Engineer: The target is an outer membrane protein beta-barrel domain-containing protein from Chitinophagaceae. Its sequence, which may be one domain of the protein, is: MKKAVFLSLSFLFFAALGANAQTYQTSLGAKFYIGDGSVGGLNVRHSTAVNTALEGSLLFYSGGVGIEGLYEYQAPINGAEGLQYFVGGGGMLGIGTGNHSGASFALRLTGGLDYKIPDAPVNVSLGLDPFFYLAPSTGSTLALGIGLRYVLK
The starting minibinder sequence is: DPDHEFKVKQQAHMLKEIEIMARLDAVIAEDGPDAEKEINEIIKEHLDLQKQYGNAVIAHRAAQAAEAAKGDKKDDDQ

Predicted complex (target, then binder):
């Protein structure tokens, strides 16, 4: 049943809250997904409120290009300065090349640890990232997600 | 088949990932007196799962590299 996926998407529903005062933190960098193979690309993270962030990626893989959007809940871990956990999800839209025609779509989940180095404009993250492909055909995979970002402010 | 064996591990780790996320959602929603402690325990479980899956990926990549090296040599070793 799709209830577990829907419950995970309900976490994202809280992340859709807008907050005017939380547009200071934008980071730009690279994201790698490592599992069956390796996928990498450009990545942007933007904090929308105290505990929410949006993450976007432009991903390059064999057979296509992907555009990914994720909504994340983030909260600090007690006793570890700069360290936060995150959990969230969203979607990825793929555009095929060569023999592939049309767009593909996957639902995404994500969870892991996010570390902002207190004295440097550097953000690193490590997580587990399910991909649930729904169109044009179904499938799933799990990646280890590695982010390295420069904090713009 | 090593690729099939890795896919089996991947699916098992994915099911645990979903379970952990569902448990975390339940703890956050309940917001009970021990929520912070429970969240920290779930996060530790999740970190262990990240480590286990990372090790599985590293091992799978090493096995793939070893098979590729055998093919590239094309010579019999003594």
């Amino acid at each position: 049943m799709k209830k577990a996926v829907f419950l995970s998407l309900s976490f994202l529903f809280f992340a859709a809250l807008g907050a005017n005062a939380q547009t200071y933190q934008t980071s730009l960098g690279a994201k790698f997904y490592i599992g069956d193979g390796s996928v990498g690309g450009l990545n942007v993270r933007h904090s929308t409120a105290v505990n929410t962030a949006l993450e976007g990626s432009l991903l390059f893989y064999s057979g296509g290009v992907g555009i990914e959007g994720l909504y994340e809940y983030q909260a600090p871990i007690n006793g570890a300065e700069g360290l936060q956990y995150f959990v969230g999800g969203g979607g990825m839209l793929g555009i095929g090349t060569g023999n592939h025609s049309g767009a593909s779509f996957a639902l995404r989940l994500t969870g892991g640890l996010d570390y902002k180095i207190p004295d440097a404009p550097v953000n690193v993250s490590l997580g587990l990232d399910p991909f649930f492909y729904l169109a044009p055909s179904t499938g799933s995979t799990l990646a280890l997600g590695i982010g390295l970002r420069y904090v713009l402010k | 088949d090593p690729d099939h064996e890795f896919k089996v591990k991947q699916q098992a780790h994915m099911l645990k990932e979903i379970e952990i996320m569902a448990r975390l959602d339940a703890v956050i929603a309940e917001d009970g007196p021990d929520a912070e402690k429970e969240i920290n325990e779930i996060i530790k479980e999740h970190l262990d799962l990240q480590k286990q899956y990372g090790n599985a990926v590293i091992a799978h990549r090493a096995a793939q590299a070893a098979e590729a090296a055998k093919g590239d040599k094309k010579d019999d070793d003594q």

Analyst: All the structures discussed here are computed models, and every stated effect on binding comes from a computed score of the interface, not from an experiment.

Engineer: The first replacement is Gln50→Arg, in helix 2 of the binder. It trades an uncharged polar side chain for a longer, positively charged one. What happens?

Analyst: It is predicted to diminish binding by a wide margin, so the parent sequence stays as it is. In the parent, Gln50 lies against the target's Leu128, a strand residue. The variant's model gives no reliable placement for Arg50, so its new contacts can't be read. A likely reason is that a positive charge finds no partner beside a greasy leucine.

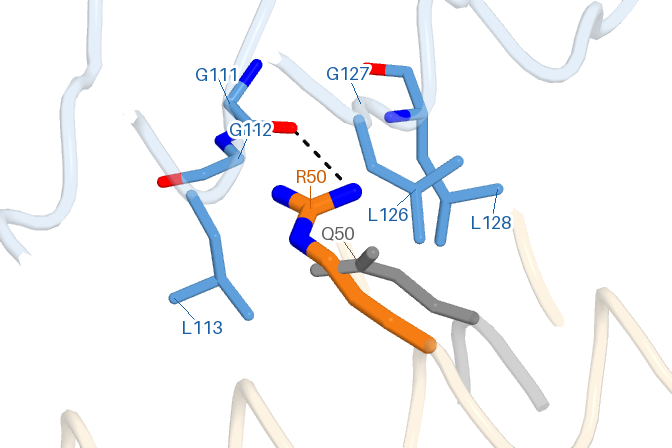
Gln50→Arg, with the old side chain in gray, the new one in orange and the target's Gly111, Gly112, Leu113, Leu126, Gly127 and Leu128 in blue. Dashes in these pictures mark polar contacts in a single prediction; some don't hold up in repeat predictions, and the text doesn't count them.

Engineer: Next is His13→Val, in helix 1. A polar ring gives way to a small, branched hydrophobic side chain. How does it rank?

Analyst: It ranks higher than the parent sequence, so Val13 is carried forward. His13 only grazes the target's Leu142, whereas Val13 sits firmly against it. Probably a hydrophobic side chain simply suits this leucine better. Other contacts shift too: the binder's Phe6 reaches the target's Asp36 and His46 reaches Leu128, while Ile18 loses Phe132.

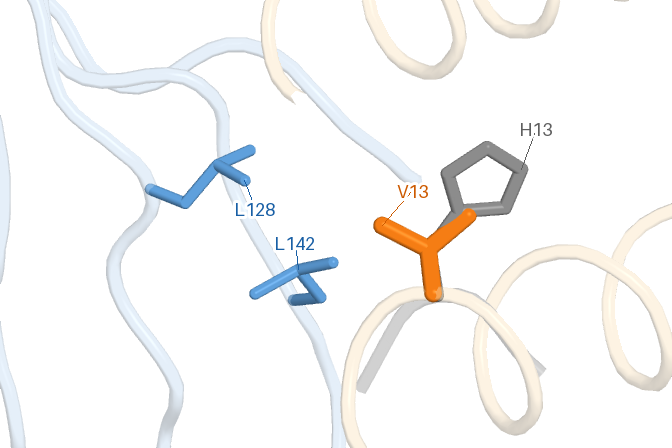
His13→Val beside the target's Leu128 and Leu142.

Engineer: With Val13 in the parent sequence, consider Tyr53→Lys in helix 2. An aromatic ring becomes a flexible, charged chain. What is the effect?

Analyst: Predicted affinity falls steeply, and Tyr53 stays. That tyrosine rests on the target's Leu128, Leu142 and Ala143, and its side chain hydrogen-bonds to the backbone of Leu142. Lys53 has no dependable position in the model, so what replaces those contacts is unknown. The loss plausibly reflects putting a charge where a ring had covered hydrophobic residues.

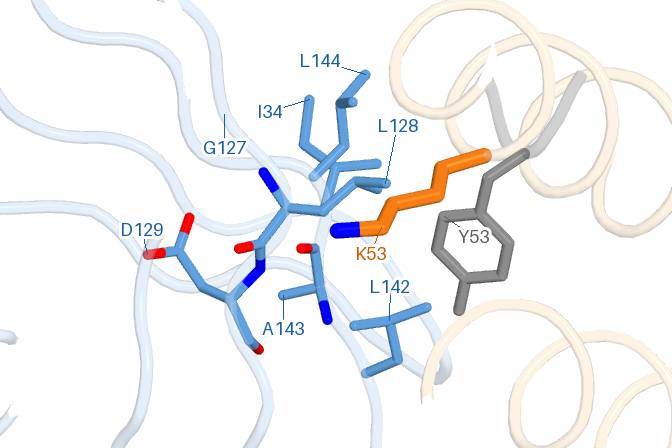
Tyr53→Lys, laid onto the earlier design's pose, near the target's Ile34, Gly127, Leu128, Asp129, Leu142, Ala143 and Leu144.

Engineer: Now Leu49→Phe, also in helix 2. One hydrophobic side chain replaces another, but the new one is bulkier and aromatic. Does it help or hurt?

Analyst: This variant is predicted to bind more weakly, so Leu49 remains. Leu49 packs against the target's Leu128, while Phe49 hardly meets it. Perhaps the larger ring fits poorly here. Elsewhere, Val13 gains Leu128 and Glu17 gains a hydrogen bond to the backbone of Gly111, but Gln10 loses its packing on Thr141 and Met21 loses Thr110.

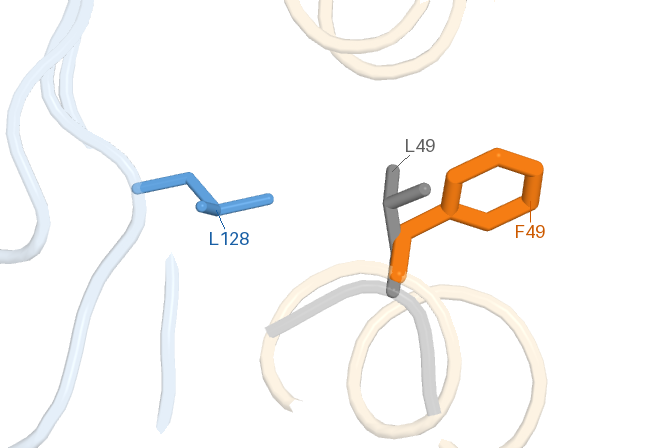
Leu49→Phe beside the target's Leu128.

Engineer: Back at position 53, Tyr53→Phe keeps the ring and removes only the hydroxyl. What changes?

Analyst: In predicted binding, almost nothing: the replacement is neutral and the parent sequence stands. Phe53 still covers Leu128, Leu142 and Ala143 on the target, and adds Leu144. It gives up the hydrogen bond to the backbone of Leu142, and the binder's His46 loses Gly111. The ring's packing seems to matter more here than the hydroxyl.

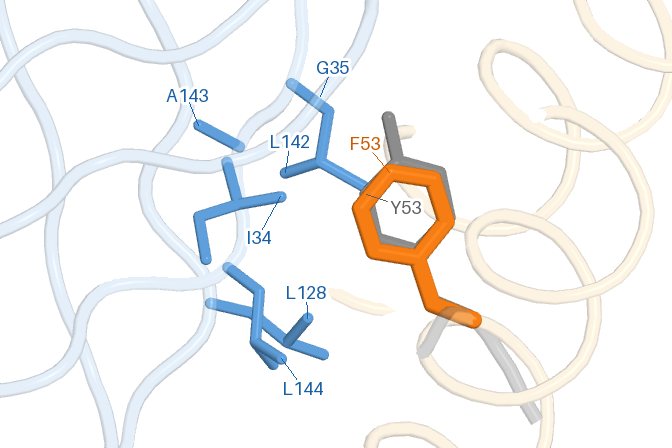
Tyr53→Phe among the target's Ile34, Gly35, Leu128, Leu142, Ala143 and Leu144.

Engineer: And Tyr53→His, which offers a smaller, more polar ring?

Analyst: Also predicted to be neutral, so Tyr53 is kept. His53 holds on to Leu128, Leu142 and the hydrogen bond to Leu142's backbone, losing only Ala143. Around it there is a reshuffle. His46 gains Gly112 and a hydrogen bond to Gly111's backbone, and His60 gains one to Asp36. In exchange, Lys7 and Gln10 lose their polar links to Asp36, and Leu49 loses Leu128. An aromatic ring of either kind appears to be enough at this position.

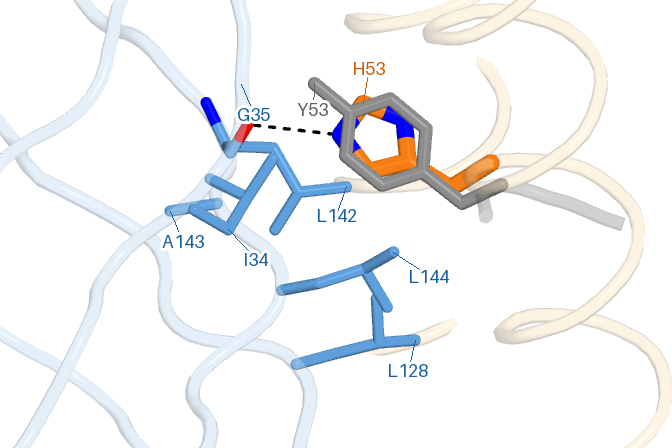
Tyr53→His among the target's Ile34, Gly35, Leu128, Leu142, Ala143 and Leu144.

Engineer: The next replacement, Ile43→Ala in helix 2, trims a large hydrophobic side chain to a single methyl group. Where does it land?

Analyst: Level with the parent sequence, which therefore keeps Ile43. The isoleucine touches the target's Ile77, Tyr85 and Leu113; the alanine retains only Tyr85. Neighbors may make up the difference, since Ile42 and His46 both gain contact with Tyr85 and Val13 gains Leu128. Against that, Gln10 loses its packing on Thr141, Ile39 loses Tyr85 and His46 loses Leu128.

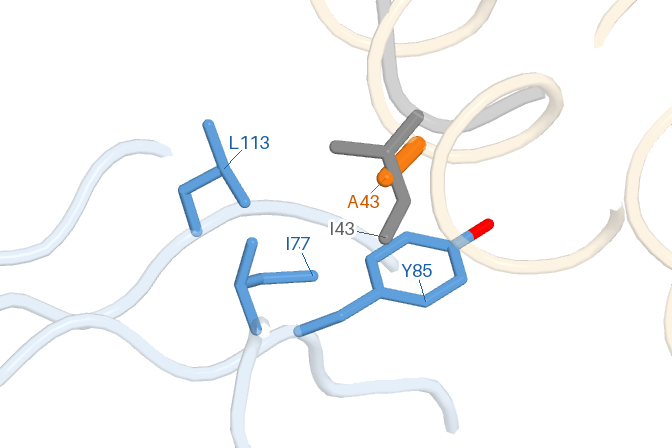
Ile43→Ala near the target's Ile77, Tyr85 and Leu113.

Engineer: In helix 1, Met14→Ile swaps a long, flexible hydrophobic side chain for a shorter, branched one. What is the prediction?

Analyst: No real change in binding, and Met14 stays. Met14 spreads over the target's Pro130, Phe132, Ser140, Thr141 and Leu142. Ile14 reaches Pro130, Phe132 and Leu142 but not the two polar residues, and Gln10 loses its packing on Thr141. Keeping the hydrophobic contacts may be sufficient.

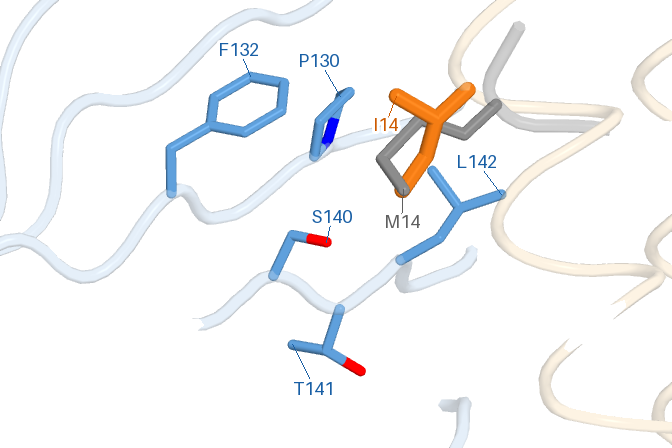
Met14→Ile with the target's Pro130, Phe132, Ser140, Thr141 and Leu142.

Engineer: Glu36→Tyr, in helix 2, exchanges a negative charge for a large aromatic ring. How does it fare?

Analyst: It scores about the same, so Glu36 is retained. Glu36 hydrogen-bonds to and packs on Asn78, in a target loop. Tyr36 has no lasting contact with the target at all. That the loss costs nothing suggests this polar contact adds little to predicted binding.

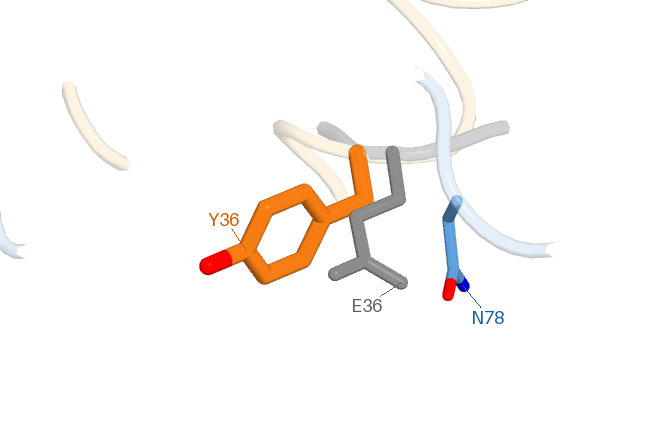
Glu36→Tyr near the target's Asn78.

Engineer: Asp25→Tyr makes the same kind of exchange, acid for aromatic, in helix 1. Same question.

Analyst: It is predicted to be neutral, and Asp25 remains. Neither side chain holds a steady contact with the target in these models, so there is no interaction to win or lose.

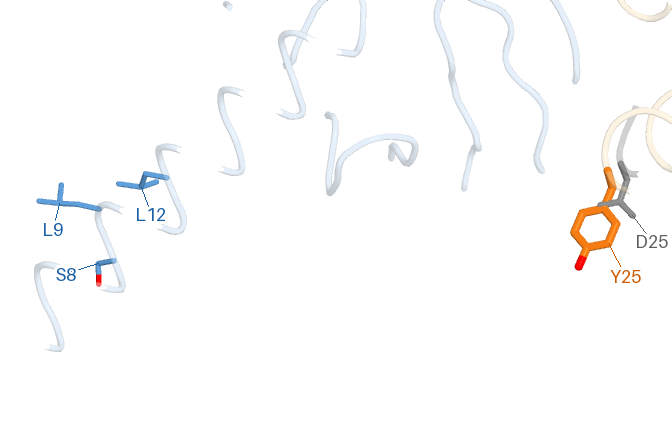
Asp25→Tyr, with the target's Ser8, Leu9 and Leu12.

Engineer: Arg61→Glu reverses a charge near the end of helix 2. Does binding respond?

Analyst: Hardly. The variant ranks alongside the parent sequence, which keeps Arg61. The arginine hydrogen-bonds to Ser38 and to the backbone of Gly35 and Gly37 on the target. Glu61 makes none of these bonds and only skims Ile34. Those bonds look expendable in the predictions, though the contacts don't show why.

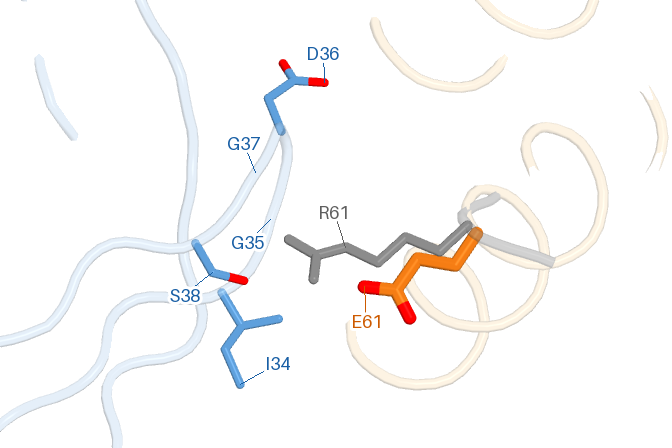
Arg61→Glu near the target's Ile34, Gly35, Asp36, Gly37 and Ser38.

Engineer: Glu17→Gly removes a whole side chain from the middle of helix 1. What follows?

Analyst: Predicted affinity falls, so Glu17 stays. Despite its charge, Glu17 packs against the target's Leu128; glycine has no side chain to do so. Phe6 also loses Asp36. Glycine is also known to make helices more flexible, which may add to the cost.

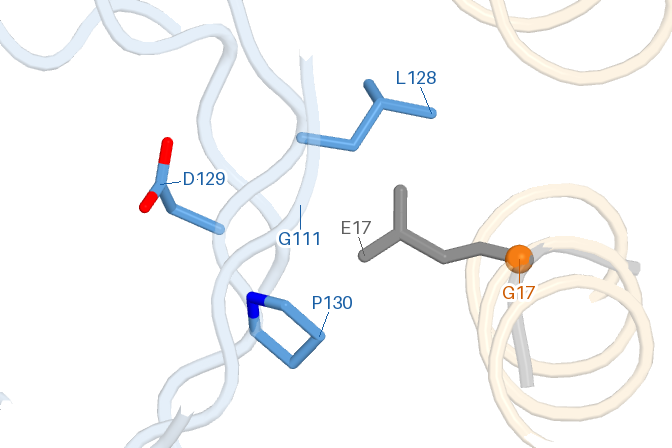
Glu17→Gly near the target's Gly111, Leu128, Asp129 and Pro130.

Engineer: Returning to position 14, Met14→Gln keeps a similar length but brings in a polar amide. What is its effect?

Analyst: Binding is predicted to hold steady, with Met14 still in the parent sequence. Gln14 keeps Pro130 and Leu142 but loses its packing on Phe132. It gains hydrogen bonds to Ser140 and to the backbone of Thr141. The new polar contacts probably offset the lost hydrophobic one.

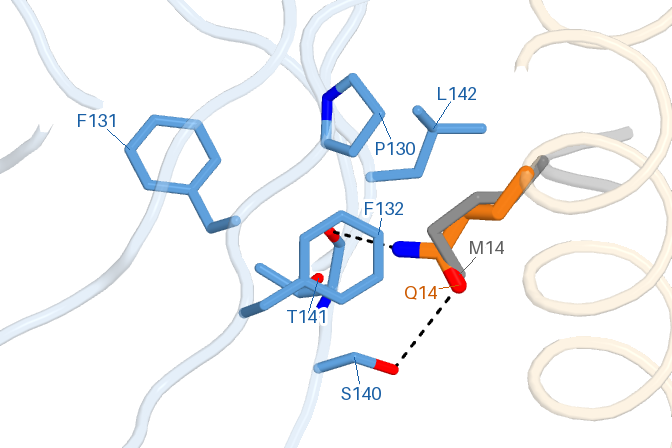
Met14→Gln with the target's Pro130, Phe131, Phe132, Ser140, Thr141 and Leu142.

Engineer: Leu49→Tyr tests position 49 again, this time with a ring that carries a hydroxyl. Where does it rank?

Analyst: On a par with the parent sequence, so Leu49 is kept. Like Phe49, Tyr49 merely brushes the target's Leu128. Val13 gains Leu128 and Gln10 loses its packing on Thr141, as they do with phenylalanine. The contacts therefore don't clearly explain why tyrosine is tolerated and phenylalanine is not.

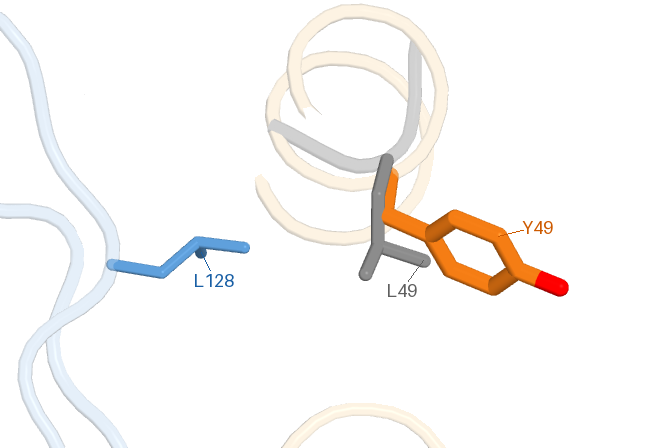
Leu49→Tyr beside the target's Leu128.

Engineer: Val57→Met, in helix 2, lengthens a hydrophobic side chain. Is that useful?

Analyst: No, it is predicted to be deleterious, and Val57 stays. Locally this is surprising: Val57 only grazes the target's Ile34 and Gly35, while Met57 packs on Ile34 and Leu144. His46 also gains Tyr85, and Leu47 gains Gly112. In helix 1, however, Phe6 loses Asp36, Gln10 loses its hydrogen bond to Thr141 and Met21 loses Thr110. The bulkier side chain may disturb the fit elsewhere, but that is tentative.

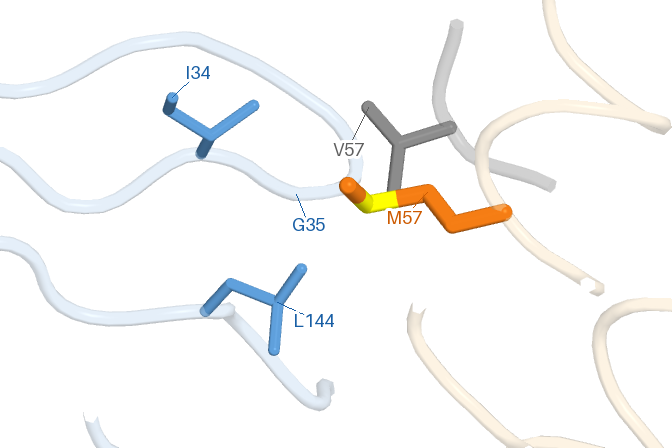
Val57→Met near the target's Ile34, Gly35 and Leu144.

Engineer: Met14→Phe puts an aromatic ring at position 14. What does it do?

Analyst: It makes no appreciable difference, so the parent sequence retains Met14. Phe14 touches the same target residues as Met14, and Ile18 gains Pro130. Phe6 loses Asp36, and Gln10 loses its packing on Thr141 and Leu142. With its own contacts preserved, the ring seems an even exchange for methionine.

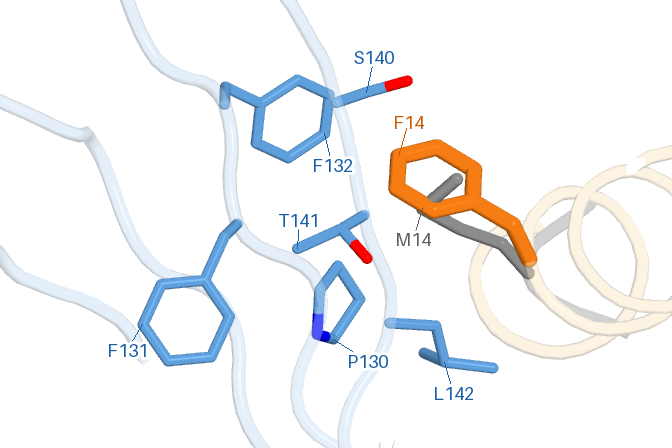
Met14→Phe with the target's Pro130, Phe131, Phe132, Ser140, Thr141 and Leu142.

Engineer: Gln10→Asn, in helix 1, keeps the amide but shortens the side chain. How does that turn out?

Analyst: The variant ranks lower, and Gln10 remains. Gln10 hydrogen-bonds to the target's Asp36 and Thr141 and packs on Thr141 and Leu142. Asn10 keeps only Leu142, probably because it is too short to reach the rest. His60 picks up a hydrogen bond to Asp36 and Val13 gains Leu128, though His46 loses Leu128.

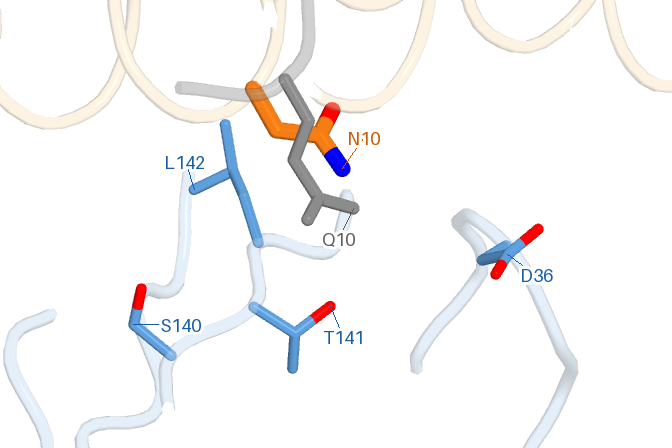
Gln10→Asn near the target's Asp36, Ser140, Thr141 and Leu142.

Engineer: Met21→Phe, also in helix 1, replaces a flexible hydrophobic side chain with an aromatic one. What is the verdict?

Analyst: This replacement is predicted to boost binding, and Phe21 joins Val13 in the parent sequence. Met21 packs on the target's Val87, Leu109 and Thr110; Phe21 keeps Val87 and Thr110 and exchanges Leu109 for Gly111. Gln10 loses its packing on Thr141. A flat, hydrophobic ring may suit this strand surface better, though the contacts alone don't prove it.

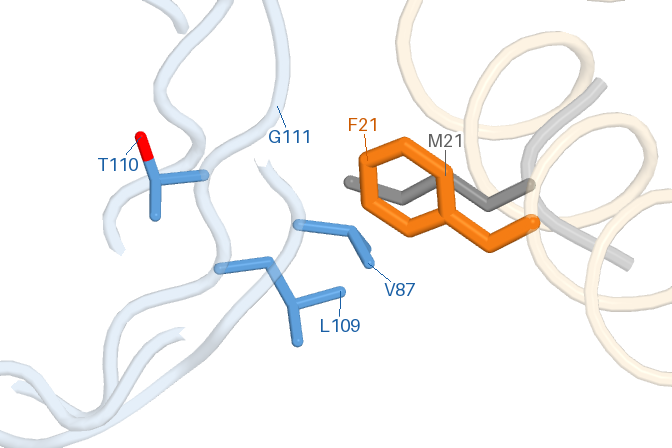
Met21→Phe near the target's Val87, Leu109, Thr110 and Gly111.

Engineer: Which sequence comes out best overall?

Analyst: The one carrying His13→Val/Met21→Phe, which is predicted to bind far more tightly than the starting design. Its sequence is: DPDHEFKVKQQAVMLKEIEIFARLDAVIAEDGPDAEKEINEIIKEHLDLQKQYGNAVIAHRAAQAAEAAKGDKKDDDQ

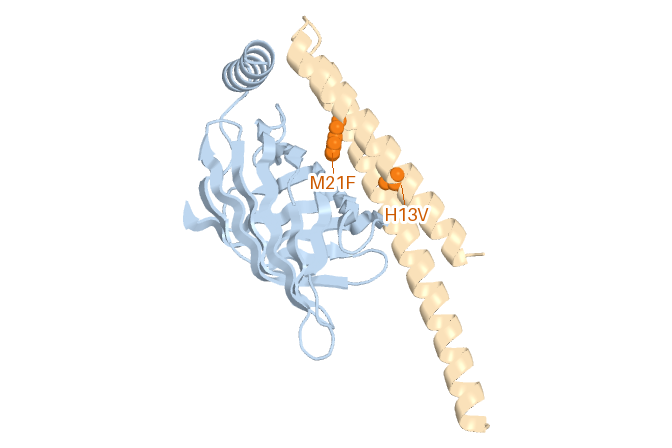
The whole final complex, with the target in pale blue, the binder in pale orange and the side chains that differ from the start as orange spheres.

Engineer: What does this target want from a binder?

Analyst: The predictions favor two helices that cover the hydrophobic strand surface around the target's Leu128 and Leu142. In helix 1, they favor a small hydrophobic side chain such as valine at position 13 and phenylalanine at 21. Position 10 wants glutamine's length as well as its amide, and position 17 wants a side chain rather than glycine.

In helix 2, position 53 wants an aromatic ring: tyrosine, phenylalanine and histidine score alike, while lysine fares far worse. Position 50 favors glutamine over arginine, so positive charge is best avoided at both sites. Leucine is a safe choice at 49, where tyrosine is tolerated but phenylalanine is not. At 57, valine is preferred to the larger methionine, a reminder that added contact doesn't guarantee tighter predicted binding.

Other positions are more forgiving. Position 14 accepts methionine, isoleucine, glutamine or phenylalanine, and 43 tolerates alanine. The replacements tried at 25, 36 and 61 change little, even where hydrogen bonds disappear, so the polar contacts at 36 and 61 deserve less priority than a good fit over the hydrophobic surface.